Target, a metallopeptidase from Mycetocola (possibly a single domain of it): MDPRLPPWWGTLFDPSDTAQARVEDDVENADYAAGIVTLGSARWRIRTARLTPTKPGGFVSAWRRGEGGITEPFTADPTLAGMIVFIEDREHRGAFIWDTATLTELGILHSSAHPGKRGFRVYPSWCTGLNRQAEATQRRQAAGFVELRA

Starting design, an 83-residue minibinder: QSSSSGSLSEEEKIRAMALKKLKKMKKNLKSLVKEYKKASEKERPKLAEKYYKADDAFMYAIKAHFGEDDDDASSSLSSLLSQ

This is the structural model for those sequences.
Amino acid sequence: MDPRLPPWWGTLFDPSDTAQARVEDDVENADYAAGIVTLGSARWRIRTARLTPTKPGGFVSAWRRGEGGITEPFTADPTLAGMIVFIEDREHRGAFIWDTATLTELGILHSSAHPGKRGFRVYPSWCTGLNRQAEATQRRQAAGFVELRA
Amino acid sequence: QSSSSGSLSEEEKIRAMALKKLKKMKKNLKSLVKEYKKASEKERPKLAEKYYKADDAFMYAIKAHFGEDDDDASSSLSSLLSQ
């Protein structure tokens, strides 16, 4: 079992895909459990969000070293299906599963519509009491979110 | 205007000024995204660079004013701004 995958990760996916899953290194280190997982025929960038103690939701780092050693957002990568962001807060467990088009719409990837983000907040469905901007973000993120039932 | 100008400690005044500065910088970042979206393909690379520099300055300001040590400045930023 690869430590970059949470112990409950397999229950989110088809057993035939998880049985042969493998994780390879990504450009960023273990603080966000960075990696690339192969699920069936598709490759997904993975991250685990870090909880923020005084705010709902979590934070994700998603950057690469660009020219001159500066950090840059990712661009669309045709070899990847998208990104999976795992999040766990006490008994709540889930993942955002975002294909490349969704990542672009969210402004995470560098594109003509957005410079891209090197870090971003995630708001799983269990977060309540959000201000208007965070609630709007939660709605945009919701289509890709899958929550494990207790 | 409010007469709620009760005695604030020096530490509280410094923190309040730092948070105000950070809010302004965050609004500037949002404005830069808006400008980037309207820009021509030719001008986008310069606006993206401007955005990244503003974001670096923002993360540096978080570290400078709140003293947080983090291998990932983005994680520190999220923690501080969640207050």
């Amino acid at each position: 079992m690869d430590p970059r995958l949470p112990p409950w990760w397999g229950t989110l996916f088809d057993p035939s895909d998880t049985a042969q899953a493998r994780v390879e290194d990504d450009v960023e280190n273990a603080d966000y459990a960075a990696g690339i997982v192969t699920l069936g025929s598709a490759r997904w960038r993975i991250r685990t969000a870090r909880l923020t103690p005084t705010k709902p939701g979590g934070f994700v780092s998603a950057w690469r070293r660009g020219e001159g050693g500066i950090t840059e957002p990712f661009t669309a990568d045709p070899t990847l299906a998208g990104m999976i962001v795992f999040i766990e807060d006490r008994e709540h467990r889930g993942a955002f599963i975002w294909d490349t088009a969704t990542l672009t719409e969210l402004g995470i990837l560098h594109s003509s519509a957005h410079p891209g983000k090197r870090g971003f907040r995630v708001y799983p469905s269990w977060c309540t009491g959000l201000n208007r901007q965070a609630e709007a973000t939660q709605r945009r993120q919701a289509a890709g979110f899958v929550e494990l039932r207790a | 205007q409010s007469s709620s100008s009760g005695s604030l400690s020096e530490e509280e005044k410094i923190r309040a000024m730092a948070l105000k500065k950070l809010k302004k910088m965050k609004k500037n970042l949002k404005s830069l995204v808006k400008e980037y979206k309207k820009a021509s393909e030719k001008e986008r690379p310069k606006l993206a660079e401007k955005y990244y520099k503003a974001d670096d300055a923002f993360m540096y300001a978080i570290k400078a004013h709140f003293g947080e040590d983090d291998d990932d400045a983005s994680s520190s930023l999220s923690s501080l701004l969640s207050q």

The starting site centres on a target loop running from His110 to Arg118. From the binder's first helix, Val33, Tyr36 and Lys37 lie against this loop. From its second helix, Arg44 meets target Ser112, Tyr51 and Tyr52 rest on target Pro115, and Asp55 and Asp56 form salt bridges with target Arg118.

All structures and changes in binding described here are computed, not measured at the bench. Each step mutates the working design, meaning the best binder so far.

## Step 1: Lys37Trp and Gln83Tyr

Binder Lys37, in the first helix, rests on target Ala113, while the terminal Gln83 grazes target Thr54 and Lys55. With both made aromatic, predicted binding is weaker than that of the starting design, which is retained. The variant cannot be placed on the target with confidence, so no particular contact or mutation can be blamed.

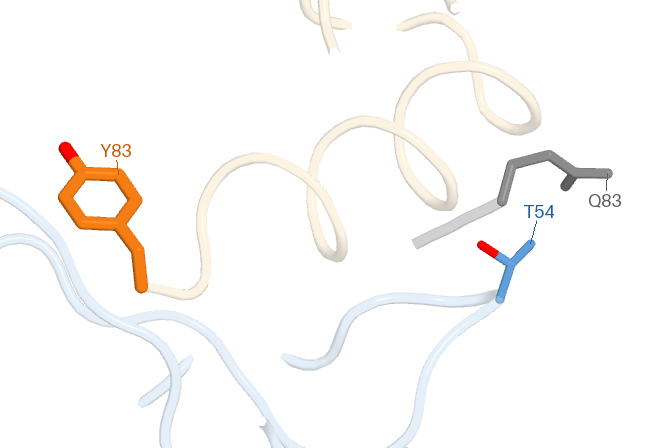
Gln83Tyr near target Thr54, with the variant overlaid on the earlier pose, the old side chain in gray, the new in orange and target residues in blue. In every panel, a dashed line is a polar contact in that particular model; only those that persist from model to model count as bonds in the text.

## Step 2: Tyr36Glu and Arg44Tyr

Binder Tyr36 lies along target Ser112 to Pro115 and hydrogen-bonds to the backbone of Ser111; binder Arg44 bonds to the backbone of target Ser112. In silico, these mutations should lower affinity, and they are dropped. Again no reliable pose emerges. Trading a broad aromatic ring for a carboxylate plausibly removes support from the loop, although Arg44Tyr may share the responsibility.

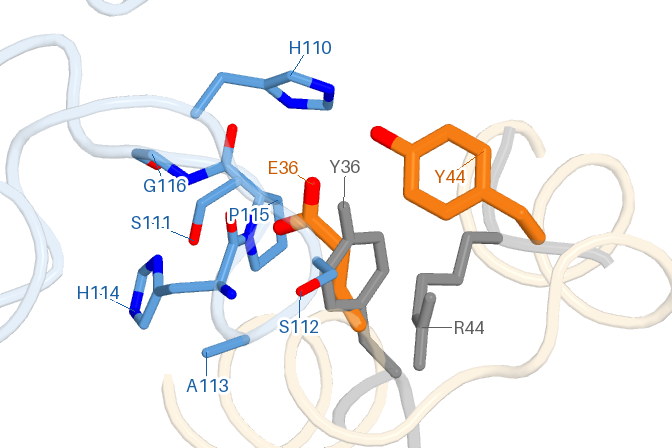
Tyr36Glu and Arg44Tyr beside target His110 to Gly116, with the variant overlaid on the earlier pose.

## Step 3: Asp69Tyr and Ser82Gln

Asp69 lies in the binder loop following the second helix, and Ser82 in the third helix; neither has a stable target contact. One would expect this variant to bind more tightly than the working design, which it replaces. The binder shifts on the target, but neither new residue finds a lasting partner, so the contacts leave the gain unexplained.

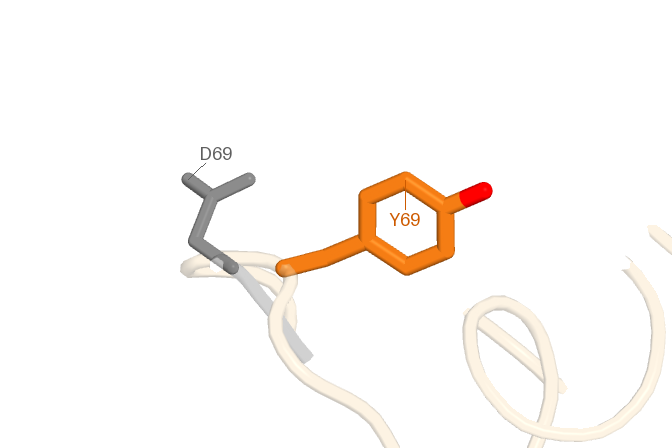
Asp69Tyr, with the old binder overlaid on the new pose and no target residue near enough to draw.

## Step 4: Glu49Lys and Ile62Asn

Both positions belong to the binder's second helix, and neither engages the target consistently. Introducing the mutations increases predicted affinity, and both are kept.

Asn62 hydrogen-bonds to target Lys55, while Lys49 stays free. Binder Lys26 also comes against target Gln133, and binder Met59 against target Gly119. An amide can accept a hydrogen bond from lysine where isoleucine cannot, which may help, though the mutations are not tested separately.

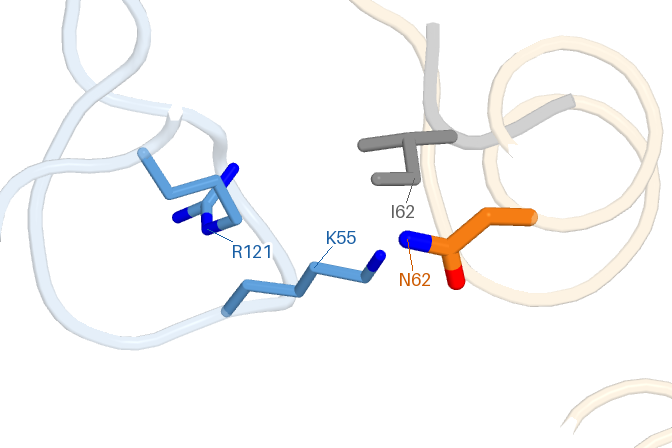
Ile62Asn with target Lys55 and Arg121.

## Step 5: Lys30Glu, Lys37Gln and Ser75Glu

In the binder's first helix, Lys30 brushes target Gln133 and Lys37 leans on target Ala113; Ser75, in the binder loop, has no regular partner. The triple variant's computed binding is stronger than that of the working design, and all three mutations carry forward.

Glu30 hydrogen-bonds to target Gln133, and Gln37 keeps the packing on target Ala113 while bonding to its backbone. The pose moves, and binder Leu80 leaves target Thr71. Better polar pairing may underlie the gain, but the credit belongs to the set.

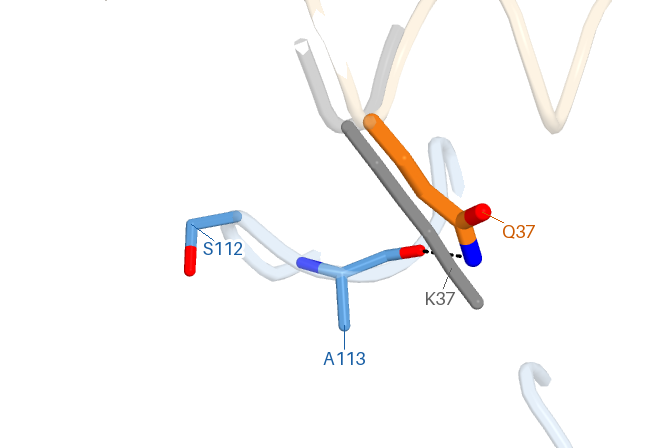
Lys37Gln with target Ser112 and Ala113.

## Step 6: Lys26Tyr

Binder Lys26, in the first helix, touches target Gln133 and sits near the like charge of target Lys117. In silico, Lys26Tyr should lower affinity, so lysine stays.

Tyrosine still meets Gln133, but the binder shifts and its Glu30 loses the hydrogen bond to that target residue. Any relief of charge repulsion is apparently outweighed, perhaps by the change in seating.

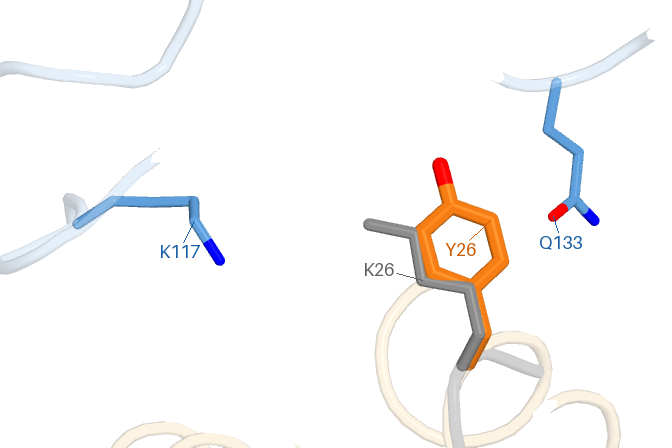
Lys26Tyr with target Lys117 and Gln133.

## Step 7: Tyr52Asp and Ser79Leu

Binder Tyr52 packs against target Pro73 and Pro115 and hydrogen-bonds to His110 and the Pro115 backbone, while its own backbone bonds to target Arg118. Ser79, in the binder's third helix, skims target Asn29 and Asp31. One would expect this variant to bind far more weakly than the working design, and it is discarded.

Asp52 preserves only the backbone bond to Arg118, Leu79 finds no stable partner, and contacts rearrange as the pose changes. Aromatic rings sit well against prolines, and a short carboxylate is a poor substitute, so losing the tyrosine is the likelier cause, though it is not isolated.

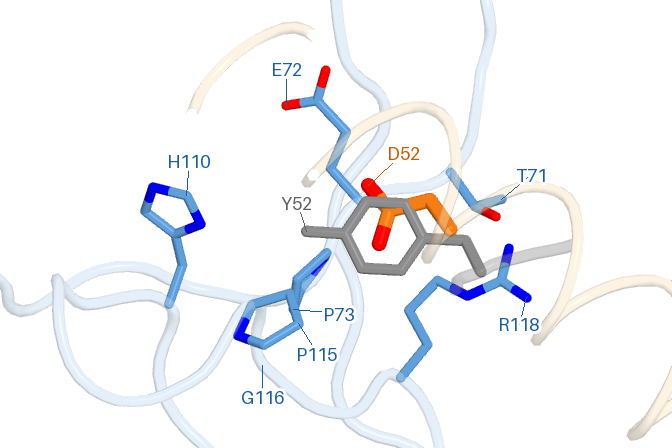
Tyr52Asp among target residues including Pro73, His110, Pro115 and Arg118.

## Step 8: Glu30Asp

This mutation shortens binder Glu30, which hydrogen-bonds to target Gln133, by one methylene group. Introducing it increases predicted affinity, and Asp30 joins the working design.

Asp30 itself has no persistent contact. The additions lie elsewhere: the backbone of binder Phe66 bonds to target Thr54, and binder Asp70 and Asp72 settle against target Lys55 and Tyr123, respectively. The benefit therefore seems indirect, possibly through a better fit of the binder loop.

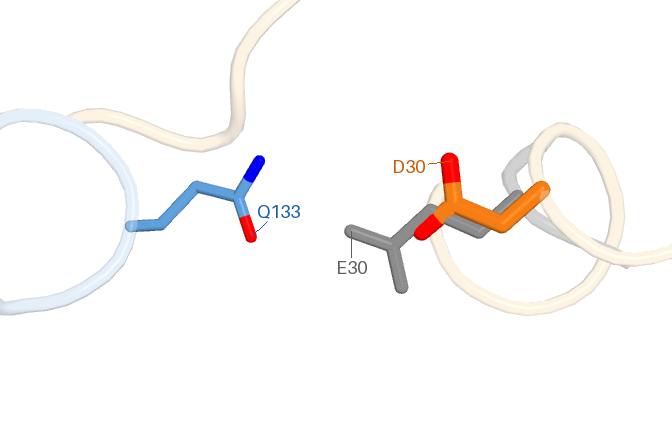
Glu30Asp with target Gln133.

## Step 9: Val33Ile and Tyr36Phe

Binder Val33 touches target His114, and binder Tyr36 covers target Ser111 to Pro115, bonding to the Ser111 backbone. The variant's modelled binding is weaker than that of the working design, and neither mutation is adopted.

Both new residues maintain the packing, and Phe36 also reaches target His110, but the bond to Ser111 disappears. Binder Asp72 also loses a hydrogen bond to target Tyr123. The missing hydroxyl is a plausible cause, although the added bulk of Ile33 cannot be excluded.

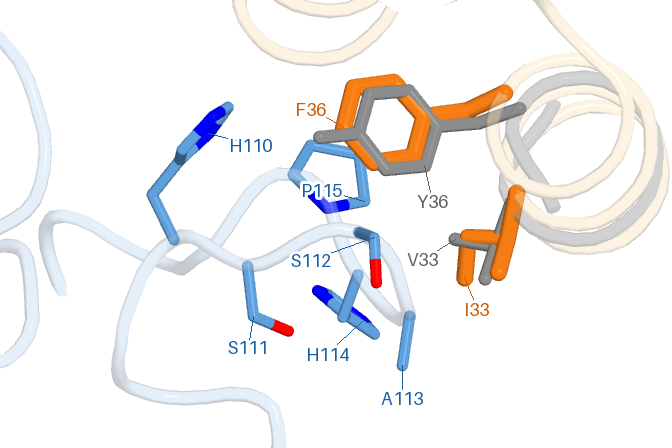
Val33Ile and Tyr36Phe along target His110 to Pro115.

## Step 10: Ser74Gly

Ser74, in the binder loop, nestles against target Pro56 and Tyr123, and its backbone bonds to target Asn131. In silico, Ser74Gly should reduce affinity, so serine is retained.

Glycine holds none of these contacts. Binder Phe66 and Asp72 also lose interactions, although binder Asp55 and Glu68 gain others. Having no side chain and greater backbone freedom, glycine probably leaves this stretch less well seated.

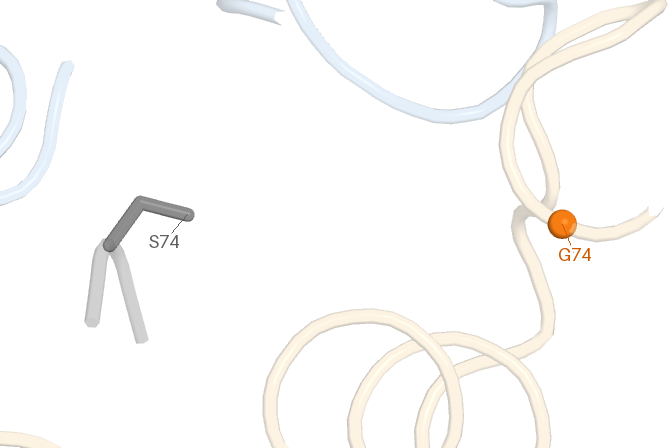
Ser74Gly, with the old binder superposed on the new pose and no target residue within drawing range.

## Step 11: Ser74Gly and Gln82Ser

The same loop serine, which meets target Pro56, Tyr123 and Asn131, is replaced while the binder's unengaged Gln82 returns to serine. One would expect this variant to bind more weakly than the working design, and it is set aside. Neither new residue holds the target, and in the shifted pose binder Asp70 no longer rests on target Lys55. The glycine alone could account for the result.

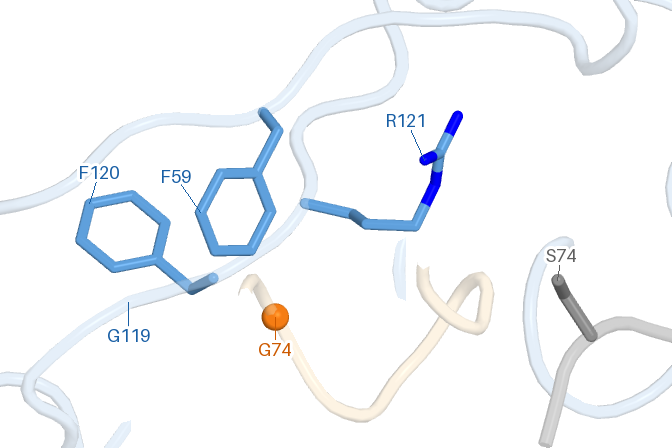
Ser74Gly, with the old binder overlaid on the new pose, beside target Phe59, Gly119, Phe120 and Arg121.

## Step 12: Ser2Glu, Arg44Gln and Gln82Ser

Binder Ser2 and Gln82, near opposite ends of the chain, lack stable contacts, whereas Arg44 rests on target Ser112. Introducing these mutations leaves predicted affinity about unchanged, and the working design stands. Gln44 hydrogen-bonds to the Ser112 backbone, suggesting that a neutral polar side chain can serve here in place of a positive one.

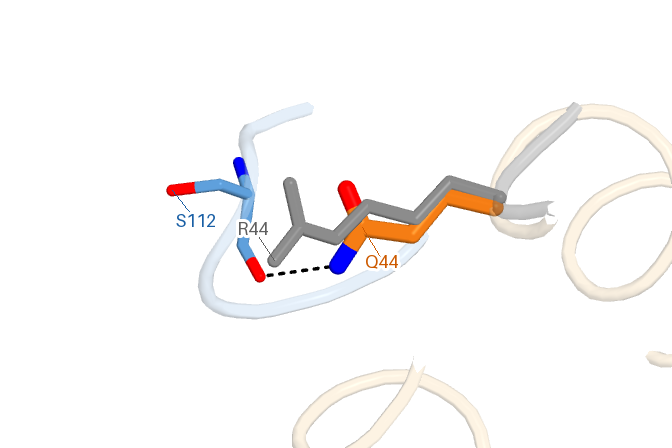
Arg44Gln with target Ser112.

## Step 13: Lys26Met and Asp71Ala

Binder Lys26 lies near target Lys117. Asp71, in the binder loop, forms a salt bridge with that same lysine, packs against it and target Phe120, and bonds to the backbone of target Arg121. The variant's predicted binding is weaker than that of the working design, and it is dropped.

Met26 touches target Gln133, but Ala71 has no lasting contact. The pose shifts, and binder Glu68, Tyr69 and Asp70 lose interactions too. Removing the carboxylate plausibly loosens the loop, though Lys26Met may contribute.

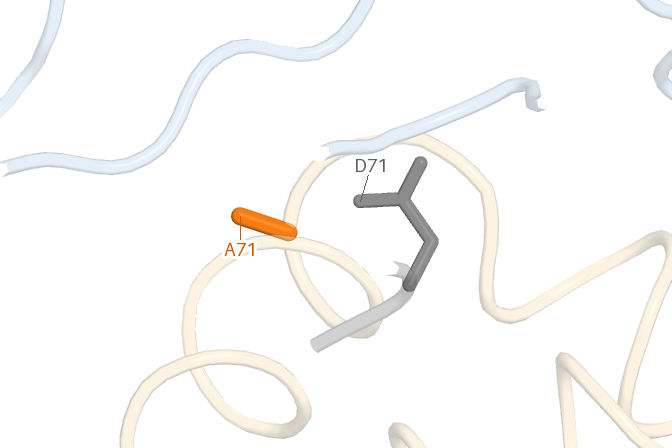
Asp71Ala, with the old binder overlaid on the new pose and no target residue close enough to show.

## Step 14: Glu11Gln, Lys26Tyr and Ser74Gly

Glu11, in the binder's first helix, has no regular partner; binder Lys26 neighbours target Lys117, and binder Ser74 meets target Pro56, Tyr123 and Asn131. In silico, the combination should lower affinity sharply, and it is not kept.

Gln11 and Tyr26 make no stable contact, and Gly74 only grazes target Asn131 and Gln133. Binder Asp71 loses its salt bridge, and binder Met59 leaves target Gly119. Lys26Tyr and Ser74Gly are each unfavorable alone, so their costs may accumulate.

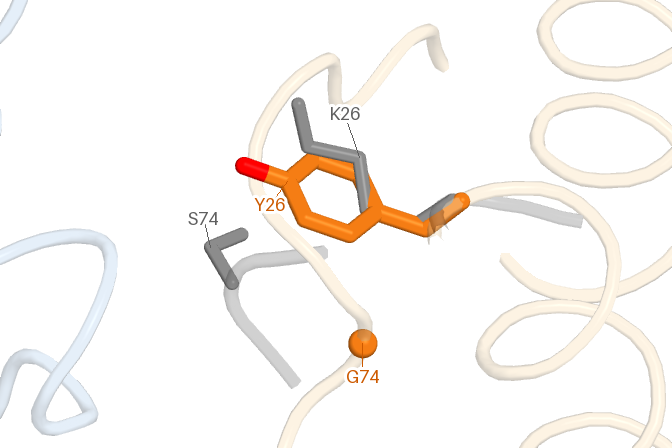
Ser74Gly and Lys26Tyr, with the old binder superposed on the new pose and no target residue near enough to draw.

## Step 15: Gly6Leu

Gly6 sits early in the binder's first helix, without a consistent target contact. One would expect the Gly6Leu variant to bind about as tightly as the working design, which remains in place. Leucine is equally unengaged, so its hydrophobic surface presumably adds nothing to the interface.

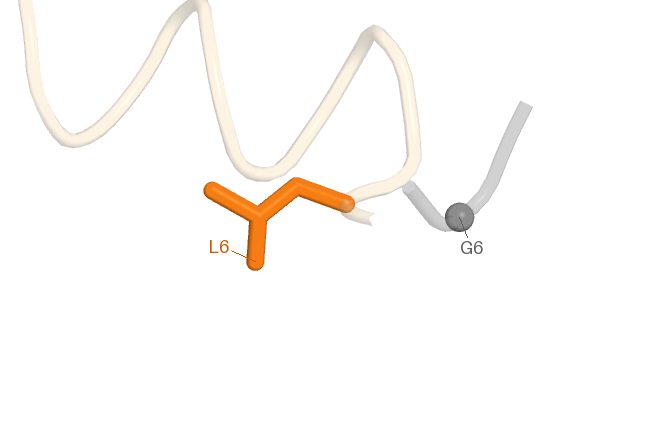
Gly6Leu, with the old binder overlaid on the new pose and no target residue within drawing range.

## Step 16: Glu11Gln, Glu12Lys and Ser74Gly

Two glutamates of the binder's first helix, neither with a stable contact, change along with Ser74, the partner of target Pro56, Tyr123 and Asn131. Introducing the three mutations decreases predicted affinity, and none carries forward.

None of the new residues engages the target. The pose moves, breaking the backbone bonds from binder Phe66 to target Thr54 and from binder Tyr69 to target Arg121. This is consistent with the cost of Ser74Gly alone.

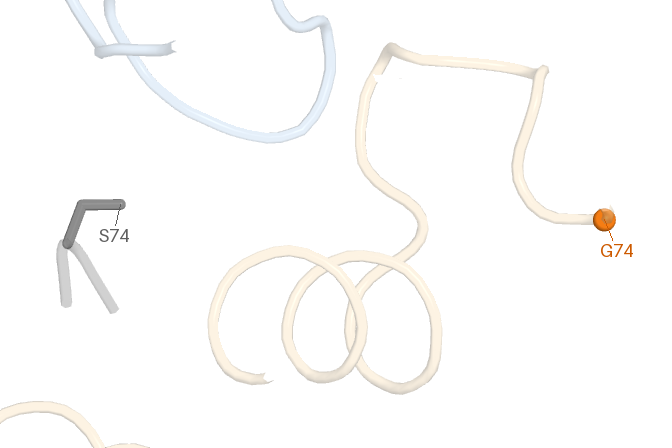
Ser74Gly, with the old binder placed on the new pose and no target residue close enough to show.

## Step 17: Phe66Asp and Asp71Trp

Phe66, in the binder's second helix, bonds through its backbone to target Thr54, and binder Asp71 engages target Lys117, Phe120 and Arg121. The variant's computed binding is weaker than that of the working design, which is retained.

Asp66 touches target Lys55, while Trp71 finds no stable place. In the altered pose, binder Asp55 exchanges target Arg118 for Lys117 as its salt-bridge partner. Neither alanine nor tryptophan reproduces the contacts of Asp71, which suggests a need for its charge, although neither is tested alone.

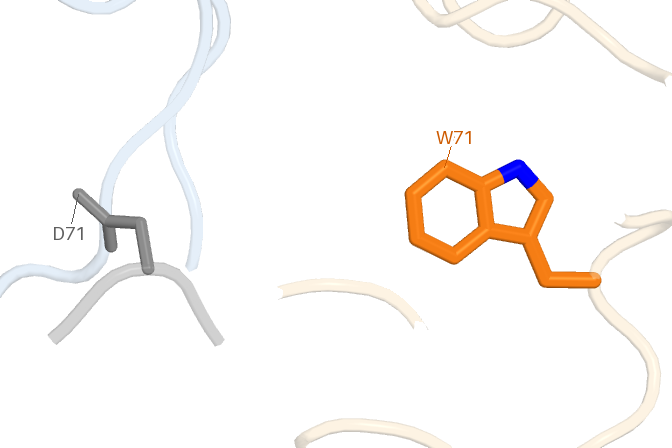
Asp71Trp, with the old binder overlaid on the new pose and no target residue near enough to draw.

## Step 18: Asn62Tyr and Tyr69Leu

Binder Asn62 now only brushes target Lys55, whereas binder Tyr69 has come to rest on target Phe59, with its backbone bonded to target Arg121. In silico, these mutations should lower affinity greatly, and both are rejected.

Neither replacement keeps a stable contact. The binder shifts, its Tyr52 loses the backbone bond to target Arg118, and its Met59 leaves target Gly119. Lost aromatic packing at position 69, added bulk at position 62, or both could be responsible.

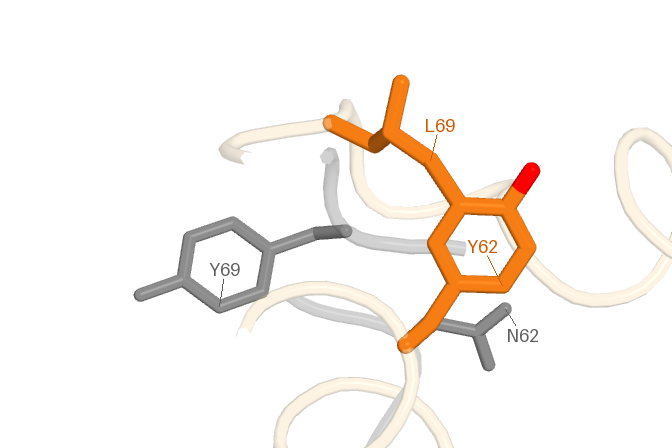
Tyr69Leu and Asn62Tyr, with the old binder superposed on the new pose and no target residue within drawing range.

## The resulting design

Best design overall: QSSSSGSLSEEEKIRAMALKKLKKMKKNLDSLVKEYQKASEKERPKLAKKYYKADDAFMYANKAHFGEYDDDASESLSSLLQQ

It carries Lys30Asp, Lys37Gln, Glu49Lys, Ile62Asn, Asp69Tyr, Ser75Glu and Ser82Gln. Its predicted binding is far stronger than that of the starting design, and its interface is modelled with confidence.

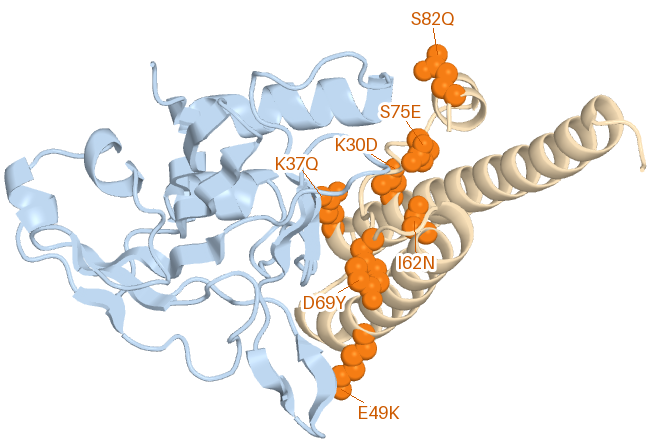
The whole final complex, with the target in pale blue, the binder in pale orange and side chains that differ from the start as orange spheres.

## What the target asks of a binder

The predictions favor aromatic side chains that can also hydrogen-bond along target His110 to Pro115, namely tyrosines at binder positions 36 and 52. Binder Val33 and Tyr51 add packing, and Gln37 offers an amide to the target backbone. Beside them, aspartates at binder positions 55 and 56 pair with target Arg118, while binder Met59 and Tyr69 present nonpolar surface to target Phe59.

They also favor an acidic binder loop. Its Asp70 and Glu75 pair with target Lys55, its Asp71 pairs with target Lys117, and its Asp72 hydrogen-bonds to target Tyr123, Gln133 and Thr137. Single mutations in the binder support serine over glycine at 74, aspartate over glutamate at 30, and lysine over tyrosine at 26, despite the nearby positive charge.

On the less certain evidence of combined mutations, the predictions argue against replacing binder Tyr36, Tyr52, Tyr69 or Asp71, even with a close relative such as phenylalanine at 36. Binder positions 2, 6, 44 and 82 appear more tolerant, accepting some substitutions with little change in predicted binding.